Engineer: The target is the thiamine biosynthesis protein ThiS from Pseudomonadota: MQVLINGEAHALEAPIELAALLQQLGYRGETFAVAHNGGFVARSEYMNTQVESGDSLEIVAPVVGG

The starting binder is an antibody Fv, numbered sequentially along each chain: VH: QVQLVQSGAEVKKPGSSVKVSCKASGGTFRNAAVSWVRQAPGQGLEWMGWIIPRFGITNYAQKFQGRVIITADESSNTAYMELNSLKSEDTAVYYCAKLERKITLYGGEKTEYIEVIWGQGTMVTVSS VL: DIVLTQTPLSLPVSLGDQASISCRSSQSLLSDNGINYLHWYLQKPGQSPKLLIYKASNRLSGVPDRFSGSGSGTDFTLKISRVEAEDLGVYFCSQDDKGGRETFGAGTKLELK

This is the structural model for those sequences.
Amino acid sequence: MQVLINGEAHALEAPIELAALLQQLGYRGETFAVAHNGGFVARSEYMNTQVESGDSLEIVAPVVGG
Amino acid sequence: QVQLVQSGAEVKKPGSSVKVSCKASGGTFRNAAVSWVRQAPGQGLEWMGWIIPRFGITNYAQKFQGRVIITADESSNTAYMELNSLKSEDTAVYYCAKLERKITLYGGEKTEYIEVIWGQGTMVTVSS
Amino acid sequence: DIVLTQTPLSLPVSLGDQASISCRSSQSLLSDNGINYLHWYLQKPGQSPKLLIYKASNRLSGVPDRFSGSGSGTDFTLKISRVEAEDLGVYFCSQDDKGGRETFGAGTKLELK
């Protein structure tokens, strides 16, 4: 499956929870912000947000290296 | 290639304010954070705060809380730092920096590219 | 705030020497994901700082392999195996581990004897 992350195409094996995907990408802490398909995602919703084929994510952190 | 172009040098009197601009050329701030750092003559680097322009989120160093305002205009790719109630100790070069992380996943392999770009600096001199 | 202490503050060298710069943090910079959020910058005279090494040991693209970073937790080292003229300037360590609230060491001036 394929998703866009900050405008770049990414290949994933299967649908995944946003929380798990963020961990795989190396995002940590409370400073980064996420939009899923253009909509802001509250941090409390990361475990309840499924990322599926064709989805778009925007992830921004104010730290070097995420 | 992305460049950050800052506004020109300023000479200010104590008690006044300064607003420094930082414009991205050849790129955008959409997926980046913008950090502001200053350097007094002959001294080290001092972080002032950051903004995530896409979401309007800011964080300020405690030393500058109440005196600094960091804003951004995503449509013009320009960030701003305003410092109020200037003192002679605020004489410094003020830098903006753009921070962006780009990640790709191929076959379960993560490839990471880090982009950290600094503006040329803006000298602000505070004197009576 | 997390305090970063650099030693030495001035490091006179001859070209071709090995150089070693220490950065000590008042708190551990090792996050629960096993990553140290400690970075190294070089500021050449009259220029903006430039990132060399991020997350303790990762060289940014285009940084020569004579630069290496090491360390974990509170103690970090930047080494230059053979100093070249283009390496002269002031080296800063920085951290942004807690909430992206960045702090810098005072700098180490690498200069010719």

Where does it sit?

Analyst: All structures and binding effects here come from computational prediction, not laboratory measurement. The antibody covers the target's tail, Pro62 to Gly66, the strand surface around Ala33 and Glu58, and the stretch from Leu25 to Thr31. Heavy-chain CDR-H2 lies against the strands, while CDR-H3 and the light chain flank the tail.

Engineer: Does heavy-chain phenylalanine 55 to arginine help or hurt?

Analyst: It hurts predicted binding. In CDR-H2, Phe55 covers target Ala33, Val34, Ala35 and Phe40. Arginine keeps only Phe40, although heavy-chain Ile52 picks up Ala33. A flexible, charged side chain probably suits this nonpolar patch poorly.

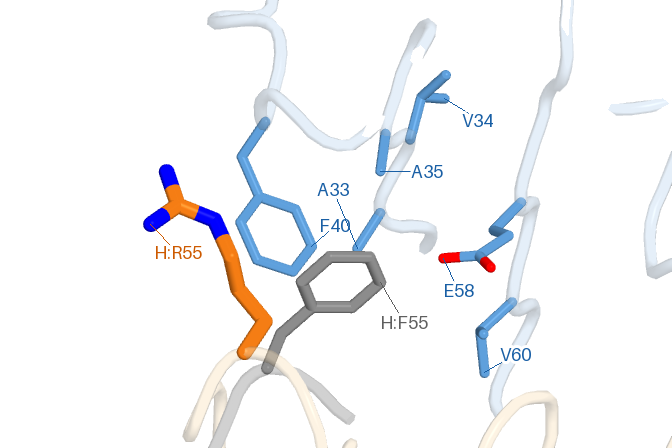
Heavy-chain phenylalanine 55 to arginine near target Ala33, Val34, Ala35 and Phe40, with the old side chain gray, the new one orange and target residues blue. These views use one predicted model apiece and draw its polar contacts as dashes; the text counts only contacts that most of the models share.

Engineer: Are light-chain aspartate 32 to serine and arginine 101 to aspartate bad news together?

Analyst: No, the prediction is about neutral. Asp32 in CDR-L1 only grazes target Arg28, and serine makes no lasting contact. Position 101 in CDR-L3 stays off the target with either charge.

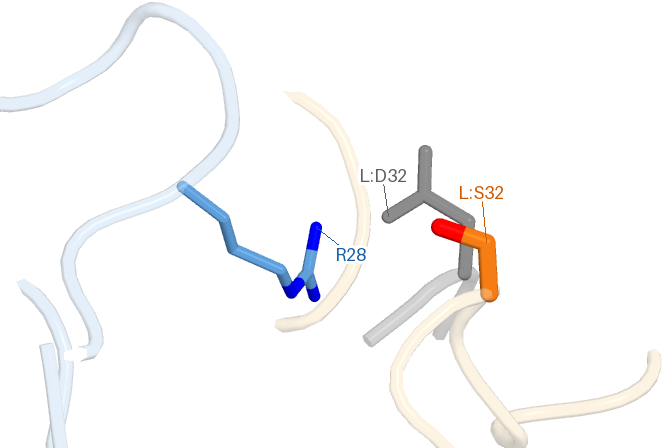
Light-chain aspartate 32 to serine, with target Arg28.

Engineer: How does heavy-chain tyrosine 113 to glutamate alter the interaction?

Analyst: It leaves the modelled interaction essentially unaltered. Neither residue at this CDR-H3 position engages the target consistently, which may be why replacing a ring with a charge matters so little.

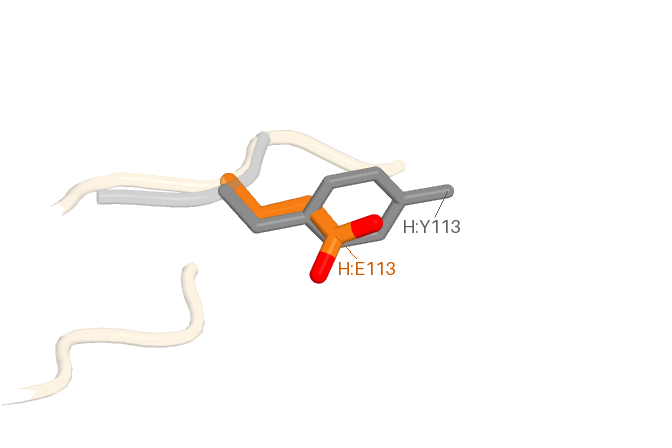
Heavy-chain tyrosine 113 to glutamate, with no target residue near enough to draw.

Engineer: Does heavy-chain arginine 30 to proline help or hurt?

Analyst: Neither, as predicted. CDR-H1 loses a salt bridge to target Glu58, and proline merely brushes target Val60. Light-chain Glu102 gains contact with target Val63. The bridge may be dispensable because heavy-chain Arg54 also pairs with Glu58.

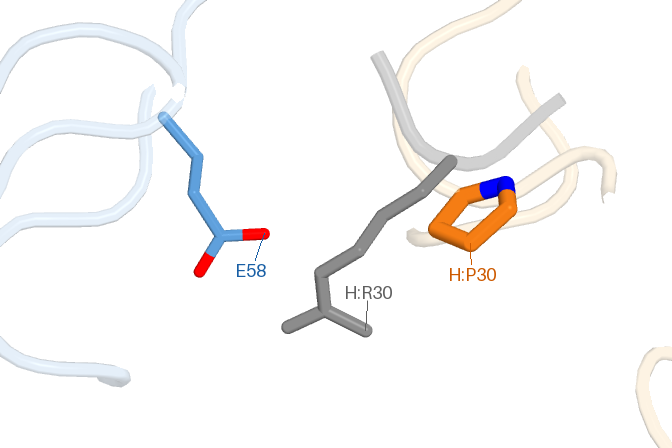
Heavy-chain arginine 30 to proline, with target Glu58.

Engineer: Is light-chain aspartate 96 to tryptophan bad news?

Analyst: Yes, predicted binding suffers. Asp96 in CDR-L3 touches target Val63 and hydrogen-bonds to the backbone of Val64. Tryptophan keeps the Val63 contact but loses that bond, and heavy-chain Leu99 loses both valines. New backbone hydrogen bonds, from Trp96 to target Arg28 and light-chain Lys98 to target Glu30, apparently cannot compensate.

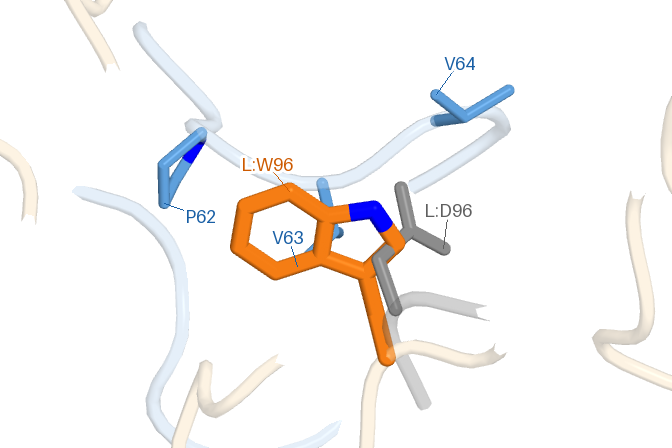
Light-chain aspartate 96 to tryptophan, with target Pro62, Val63 and Val64.

Engineer: What does heavy-chain phenylalanine 55 to leucine do to the interaction?

Analyst: It diminishes it in the prediction. Leucine retains target Ala33 and Phe40 but loses Val34 and Ala35, while heavy-chain Arg101 gains target Gly66. With both leucine and arginine falling short, the patch seems to need the ring's broad face as well as nonpolar character.

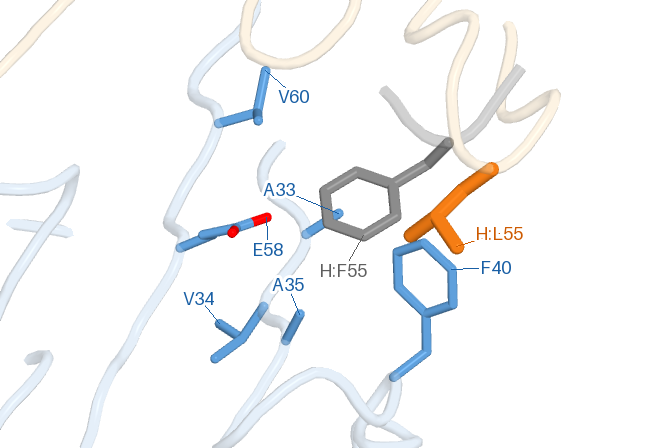
Heavy-chain phenylalanine 55 to leucine, with target Ala33, Val34, Ala35 and Phe40.

Engineer: Do heavy-chain asparagine 31 to valine and light-chain aspartate 96 to isoleucine help or hurt?

Analyst: Together they hurt computed binding. Valine in CDR-H1 keeps target Asn6 and adds Glu58. Isoleucine, like tryptophan, trades the bond to target Val64 for a backbone bond to Arg28. Losing the aspartate is a plausible cause, but this variant cannot separate the substitutions.

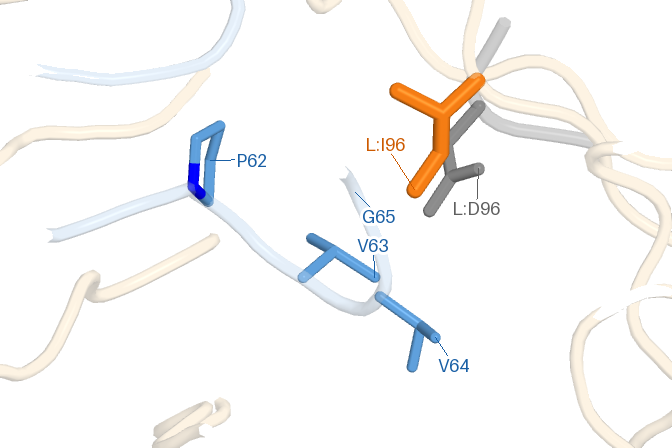
Light-chain aspartate 96 to isoleucine, with target Pro62 through Gly65.

Engineer: Is heavy-chain glutamate 112 to asparagine, paired with light-chain aspartate 96 to tryptophan, bad news?

Analyst: Yes, modelled binding falls. Glu112 in CDR-H3 only skims target Gly65, whereas asparagine hydrogen-bonds to target Glu8. However, Trp96 again lacks the bond to target Val64, heavy-chain Leu99 loses both tail valines, and heavy-chain Asn31 leaves target Asn6. Tryptophan is unfavorable alone, and Asn112 does not rescue it.

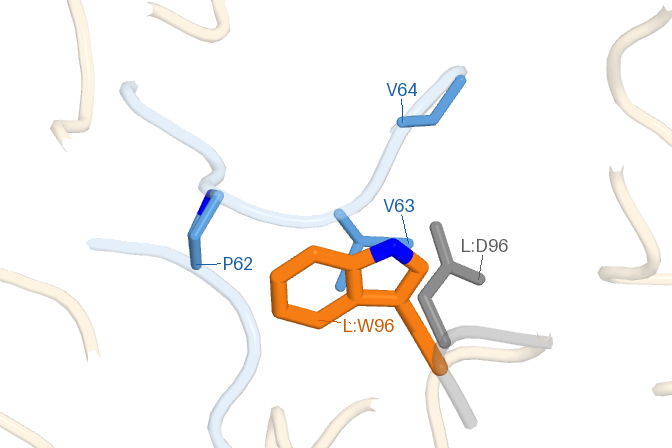
Light-chain aspartate 96 to tryptophan in the paired variant, with target Pro62, Val63 and Val64.

Engineer: How does light-chain glycine 99 to glutamate alter the interaction?

Analyst: The predicted interaction is enhanced, and this variant becomes the running best. Its own contacts do not explain why: glycine in CDR-L3 grazes target Thr31, while glutamate lies near the like-charged target Glu30. The benefit may come from the loop settling differently. Light-chain Lys98 now meets target Arg28 and Gly29, light-chain Asp96 releases its bond to target Val64, and heavy-chain Asn31 shifts from target Asn6 to Glu58.

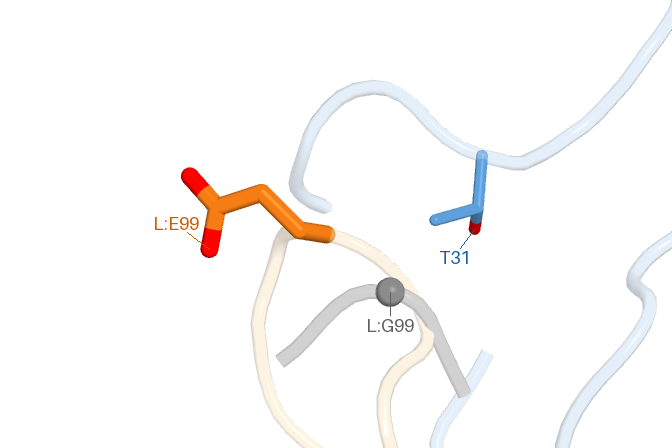
Light-chain glycine 99 to glutamate, with target Thr31.

Engineer: On that new background, do heavy-chain leucine 99 to phenylalanine and arginine 101 to lysine help or hurt?

Analyst: Neither, so the running best stays; predicted binding is similar. Both lie in CDR-H3. Phenylalanine keeps leucine's contacts with target Pro62, Val63 and Val64 and adds Ala61. Lysine, like arginine, makes only glancing contacts around target Tyr27 and the tail.

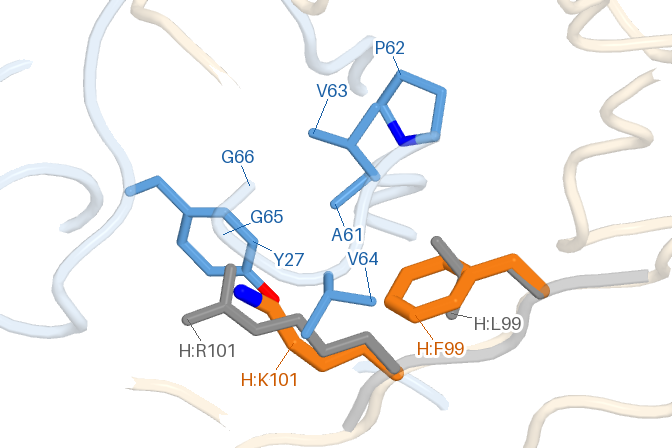
Heavy-chain leucine 99 to phenylalanine and arginine 101 to lysine, with target Tyr27 and Ala61 through Gly66.

Engineer: Are heavy-chain serine 35 to isoleucine and leucine 99 to phenylalanine bad news?

Analyst: No, the computed result is about level. Position 35 in CDR-H1 hardly reaches target Pro62 with either side chain. Phe99 again adds target Ala61, and heavy-chain Leu105 gains target His10. Extra nonpolar bulk here appears tolerated but unrewarded.

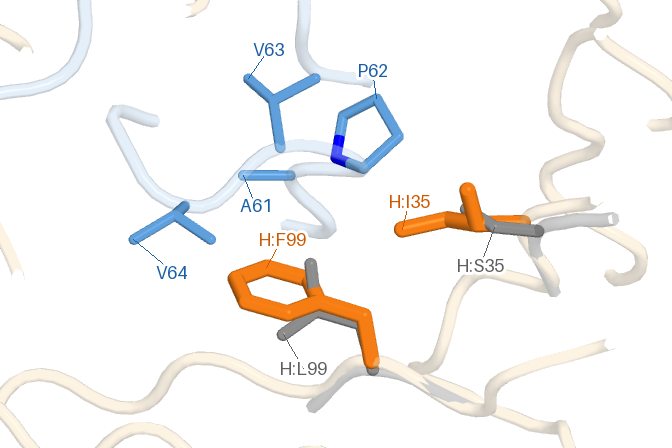
Heavy-chain serine 35 to isoleucine and leucine 99 to phenylalanine, with target Ala61 through Val64.

Engineer: With light-chain Glu99 in place, what does light-chain aspartate 96 to tryptophan do?

Analyst: The predicted interaction is greatly diminished. In this background, Asp96 forms a salt bridge with target Arg28 and a hydrogen bond to the backbone of target Gly65. Tryptophan loses both. It touches target Val64, but heavy-chain Leu99 and light-chain Leu51 lose that residue. The ring probably crowds the tail while removing polar links that hold it.

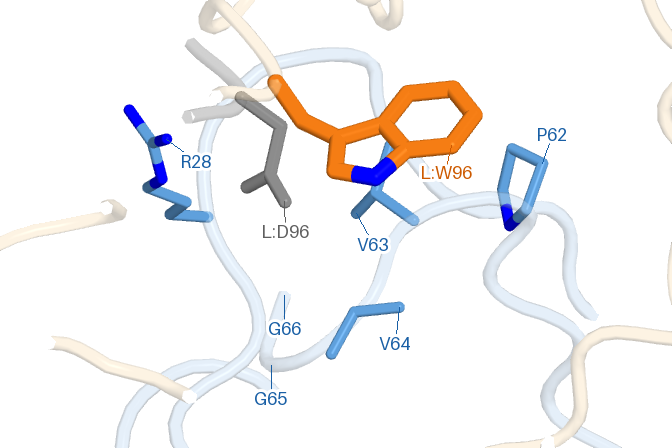
Light-chain aspartate 96 to tryptophan, with target Arg28 and Pro62 through Gly66.

Engineer: Do heavy-chain asparagine 31 to arginine and alanine 33 to glycine help or hurt?

Analyst: They help predicted binding, and both join the running best. Asn31 hydrogen-bonds to target Glu58 and touches Val60; arginine instead lies against target Asn6 and bonds to its backbone. Glycine gives up alanine's firm contact with target Pro62. Elsewhere, heavy-chain Trp50 gains target Val63, heavy-chain Arg101 gains target Gly66, and light-chain Lys55 bonds to the backbone of target Gly65. The tail may seat better, but neither CDR-H1 substitution can be credited alone.

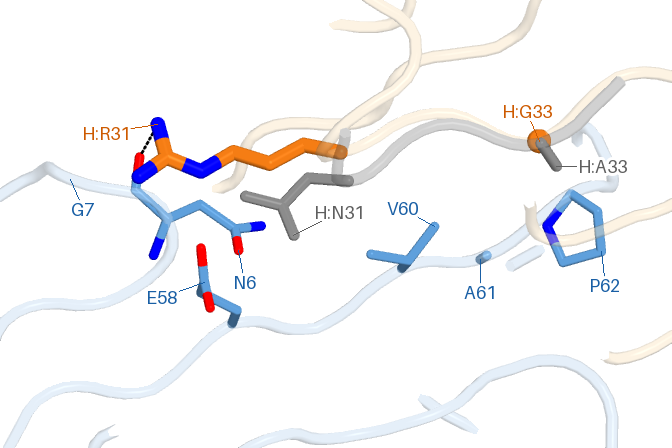
Heavy-chain asparagine 31 to arginine and alanine 33 to glycine, with target Asn6, Glu58, Val60 and Pro62.

Engineer: Are heavy-chain glycine 107 to aspartate and lysine 110 to threonine bad news?

Analyst: No, expected binding hardly moves. In CDR-H3, position 107 stays clear of the target. Threonine loses lysine's hydrogen bond to the backbone of target Gln24 and most of its contact with Leu25. A new backbone bond from heavy-chain Arg101 to target Asn6 may offset that.

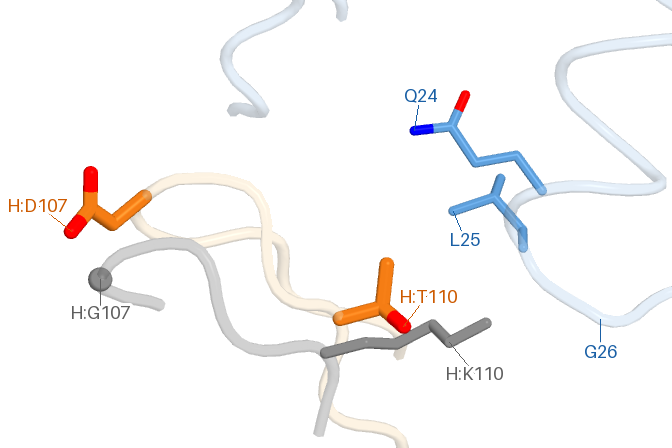
Heavy-chain glycine 107 to aspartate and lysine 110 to threonine, with target Gln24, Leu25 and Gly26.

Engineer: How does light-chain lysine 98 to glutamate alter the interaction?

Analyst: It is practically unaltered in the prediction. Both residues rest against target Arg28 and share a backbone-to-backbone hydrogen bond with target Glu30. That bond needs no particular side chain, which probably explains why this CDR-L3 position tolerates charge reversal.

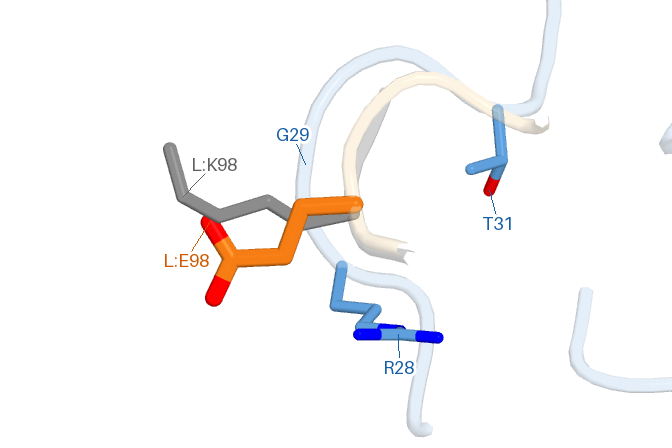
Light-chain lysine 98 to glutamate, with target Arg28, Gly29 and Thr31.

Engineer: Do light-chain tyrosine 37 to aspartate and glycine 100 to methionine help or hurt?

Analyst: They hurt predicted binding severely. Tyr37 in CDR-L1 lies against target Arg28 and Gly65; aspartate keeps only Gly65. Methionine in CDR-L3 presses against target Glu30, Thr31, Pro62 and Val63, where glycine has little contact. Meanwhile, heavy-chain Trp50 loses target Val63, and hydrogen bonds vanish from heavy-chain Ile103 to target His10 and light-chain Lys55 to target Gly65. The missing ring, crowding by methionine, or both could be responsible.

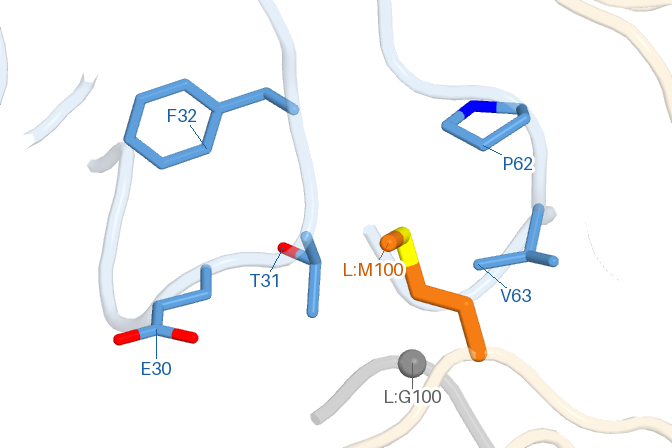
Light-chain glycine 100 to methionine, with target Glu30, Thr31, Pro62 and Val63.

Engineer: Are heavy-chain threonine 104 to serine and lysine 110 to threonine bad news?

Analyst: No, the prediction is roughly unchanged. Position 104 in CDR-H3 only brushes target His10 either way. Thr110 keeps target Leu25 here but again lacks the bond to Gln24, suggesting that bond contributes little.

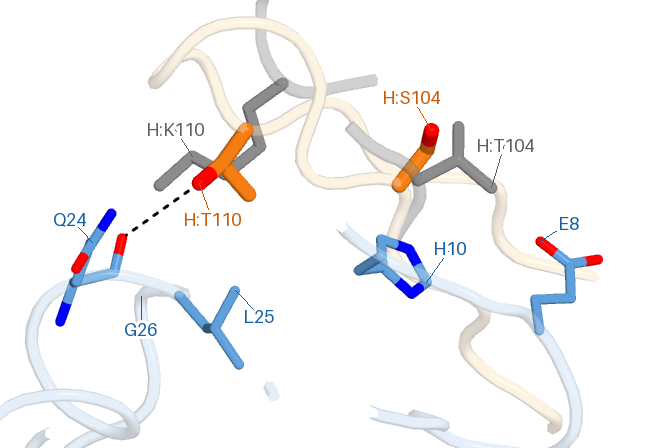
Heavy-chain threonine 104 to serine and lysine 110 to threonine, with target His10, Gln24 and Leu25.

Engineer: What does heavy-chain isoleucine 103 to valine do to the interaction?

Analyst: It leaves modelled binding about the same. The shorter CDR-H3 side chain loses target Tyr27 but retains Leu25 and the backbone bond to His10. Heavy-chain Arg101 leaves target Gly66 and hydrogen-bonds to Tyr27 and the Leu25 backbone, perhaps compensating.

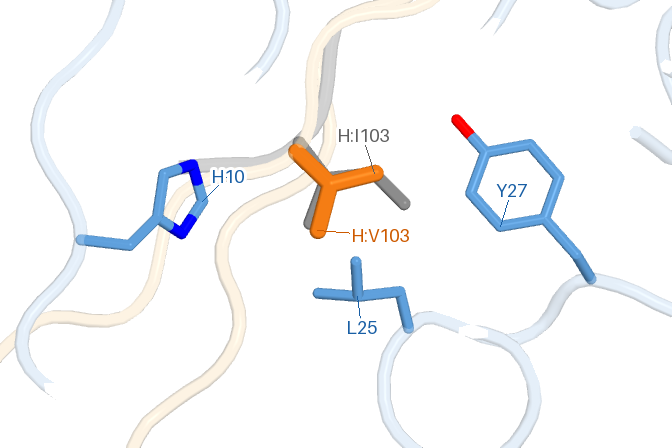
Heavy-chain isoleucine 103 to valine, with target His10, Leu25 and Tyr27.

Engineer: Which design is best overall?

Analyst: The one carrying light-chain glycine 99 to glutamate, with heavy-chain asparagine 31 to arginine and alanine 33 to glycine. It is predicted to bind far better than the start, with a confidently modelled interface. Its sequence is: VH: QVQLVQSGAEVKKPGSSVKVSCKASGGTFRRAGVSWVRQAPGQGLEWMGWIIPRFGITNYAQKFQGRVIITADESSNTAYMELNSLKSEDTAVYYCAKLERKITLYGGEKTEYIEVIWGQGTMVTVSS VL: DIVLTQTPLSLPVSLGDQASISCRSSQSLLSDNGINYLHWYLQKPGQSPKLLIYKASNRLSGVPDRFSGSGSGTDFTLKISRVEAEDLGVYFCSQDDKEGRETFGAGTKLELK

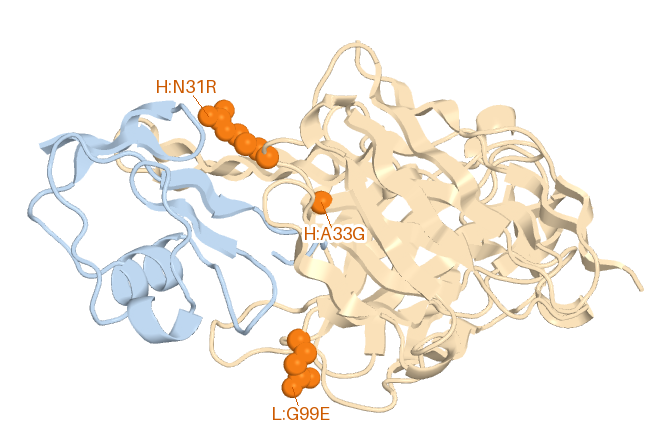
The final complex, with the target pale blue, the binder pale orange and side chains differing from the start as orange spheres.

Engineer: So what does this target want from a binder?

Analyst: The predictions favor a nonpolar cradle for the target's Pro62, Val63 and Val64, supplied by heavy-chain Trp50, Ile52 and Leu99 and light-chain Leu51 and Tyr54. They favor aspartate at light-chain 96, linking target Arg28 to the tail backbone, and an aromatic ring at heavy-chain 55 over target Ala33, Ala35 and Phe40. Heavy-chain arginines 30 and 54 pair with target Glu58, though the former is replaceable, and a branched nonpolar residue at heavy-chain 103 covers target Leu25.

They also favor light-chain Glu99, probably for an indirect reason, and heavy-chain Arg31 with Gly33 as a pair. Avoid bulky nonpolar residues at light-chain 96, leucine or arginine at heavy-chain 55, and replacing light-chain Tyr37 and Gly100 together with aspartate and methionine. Changes at the fringe bring little predicted gain, and added contacts seem unhelpful when they disturb the hold on the target's tail.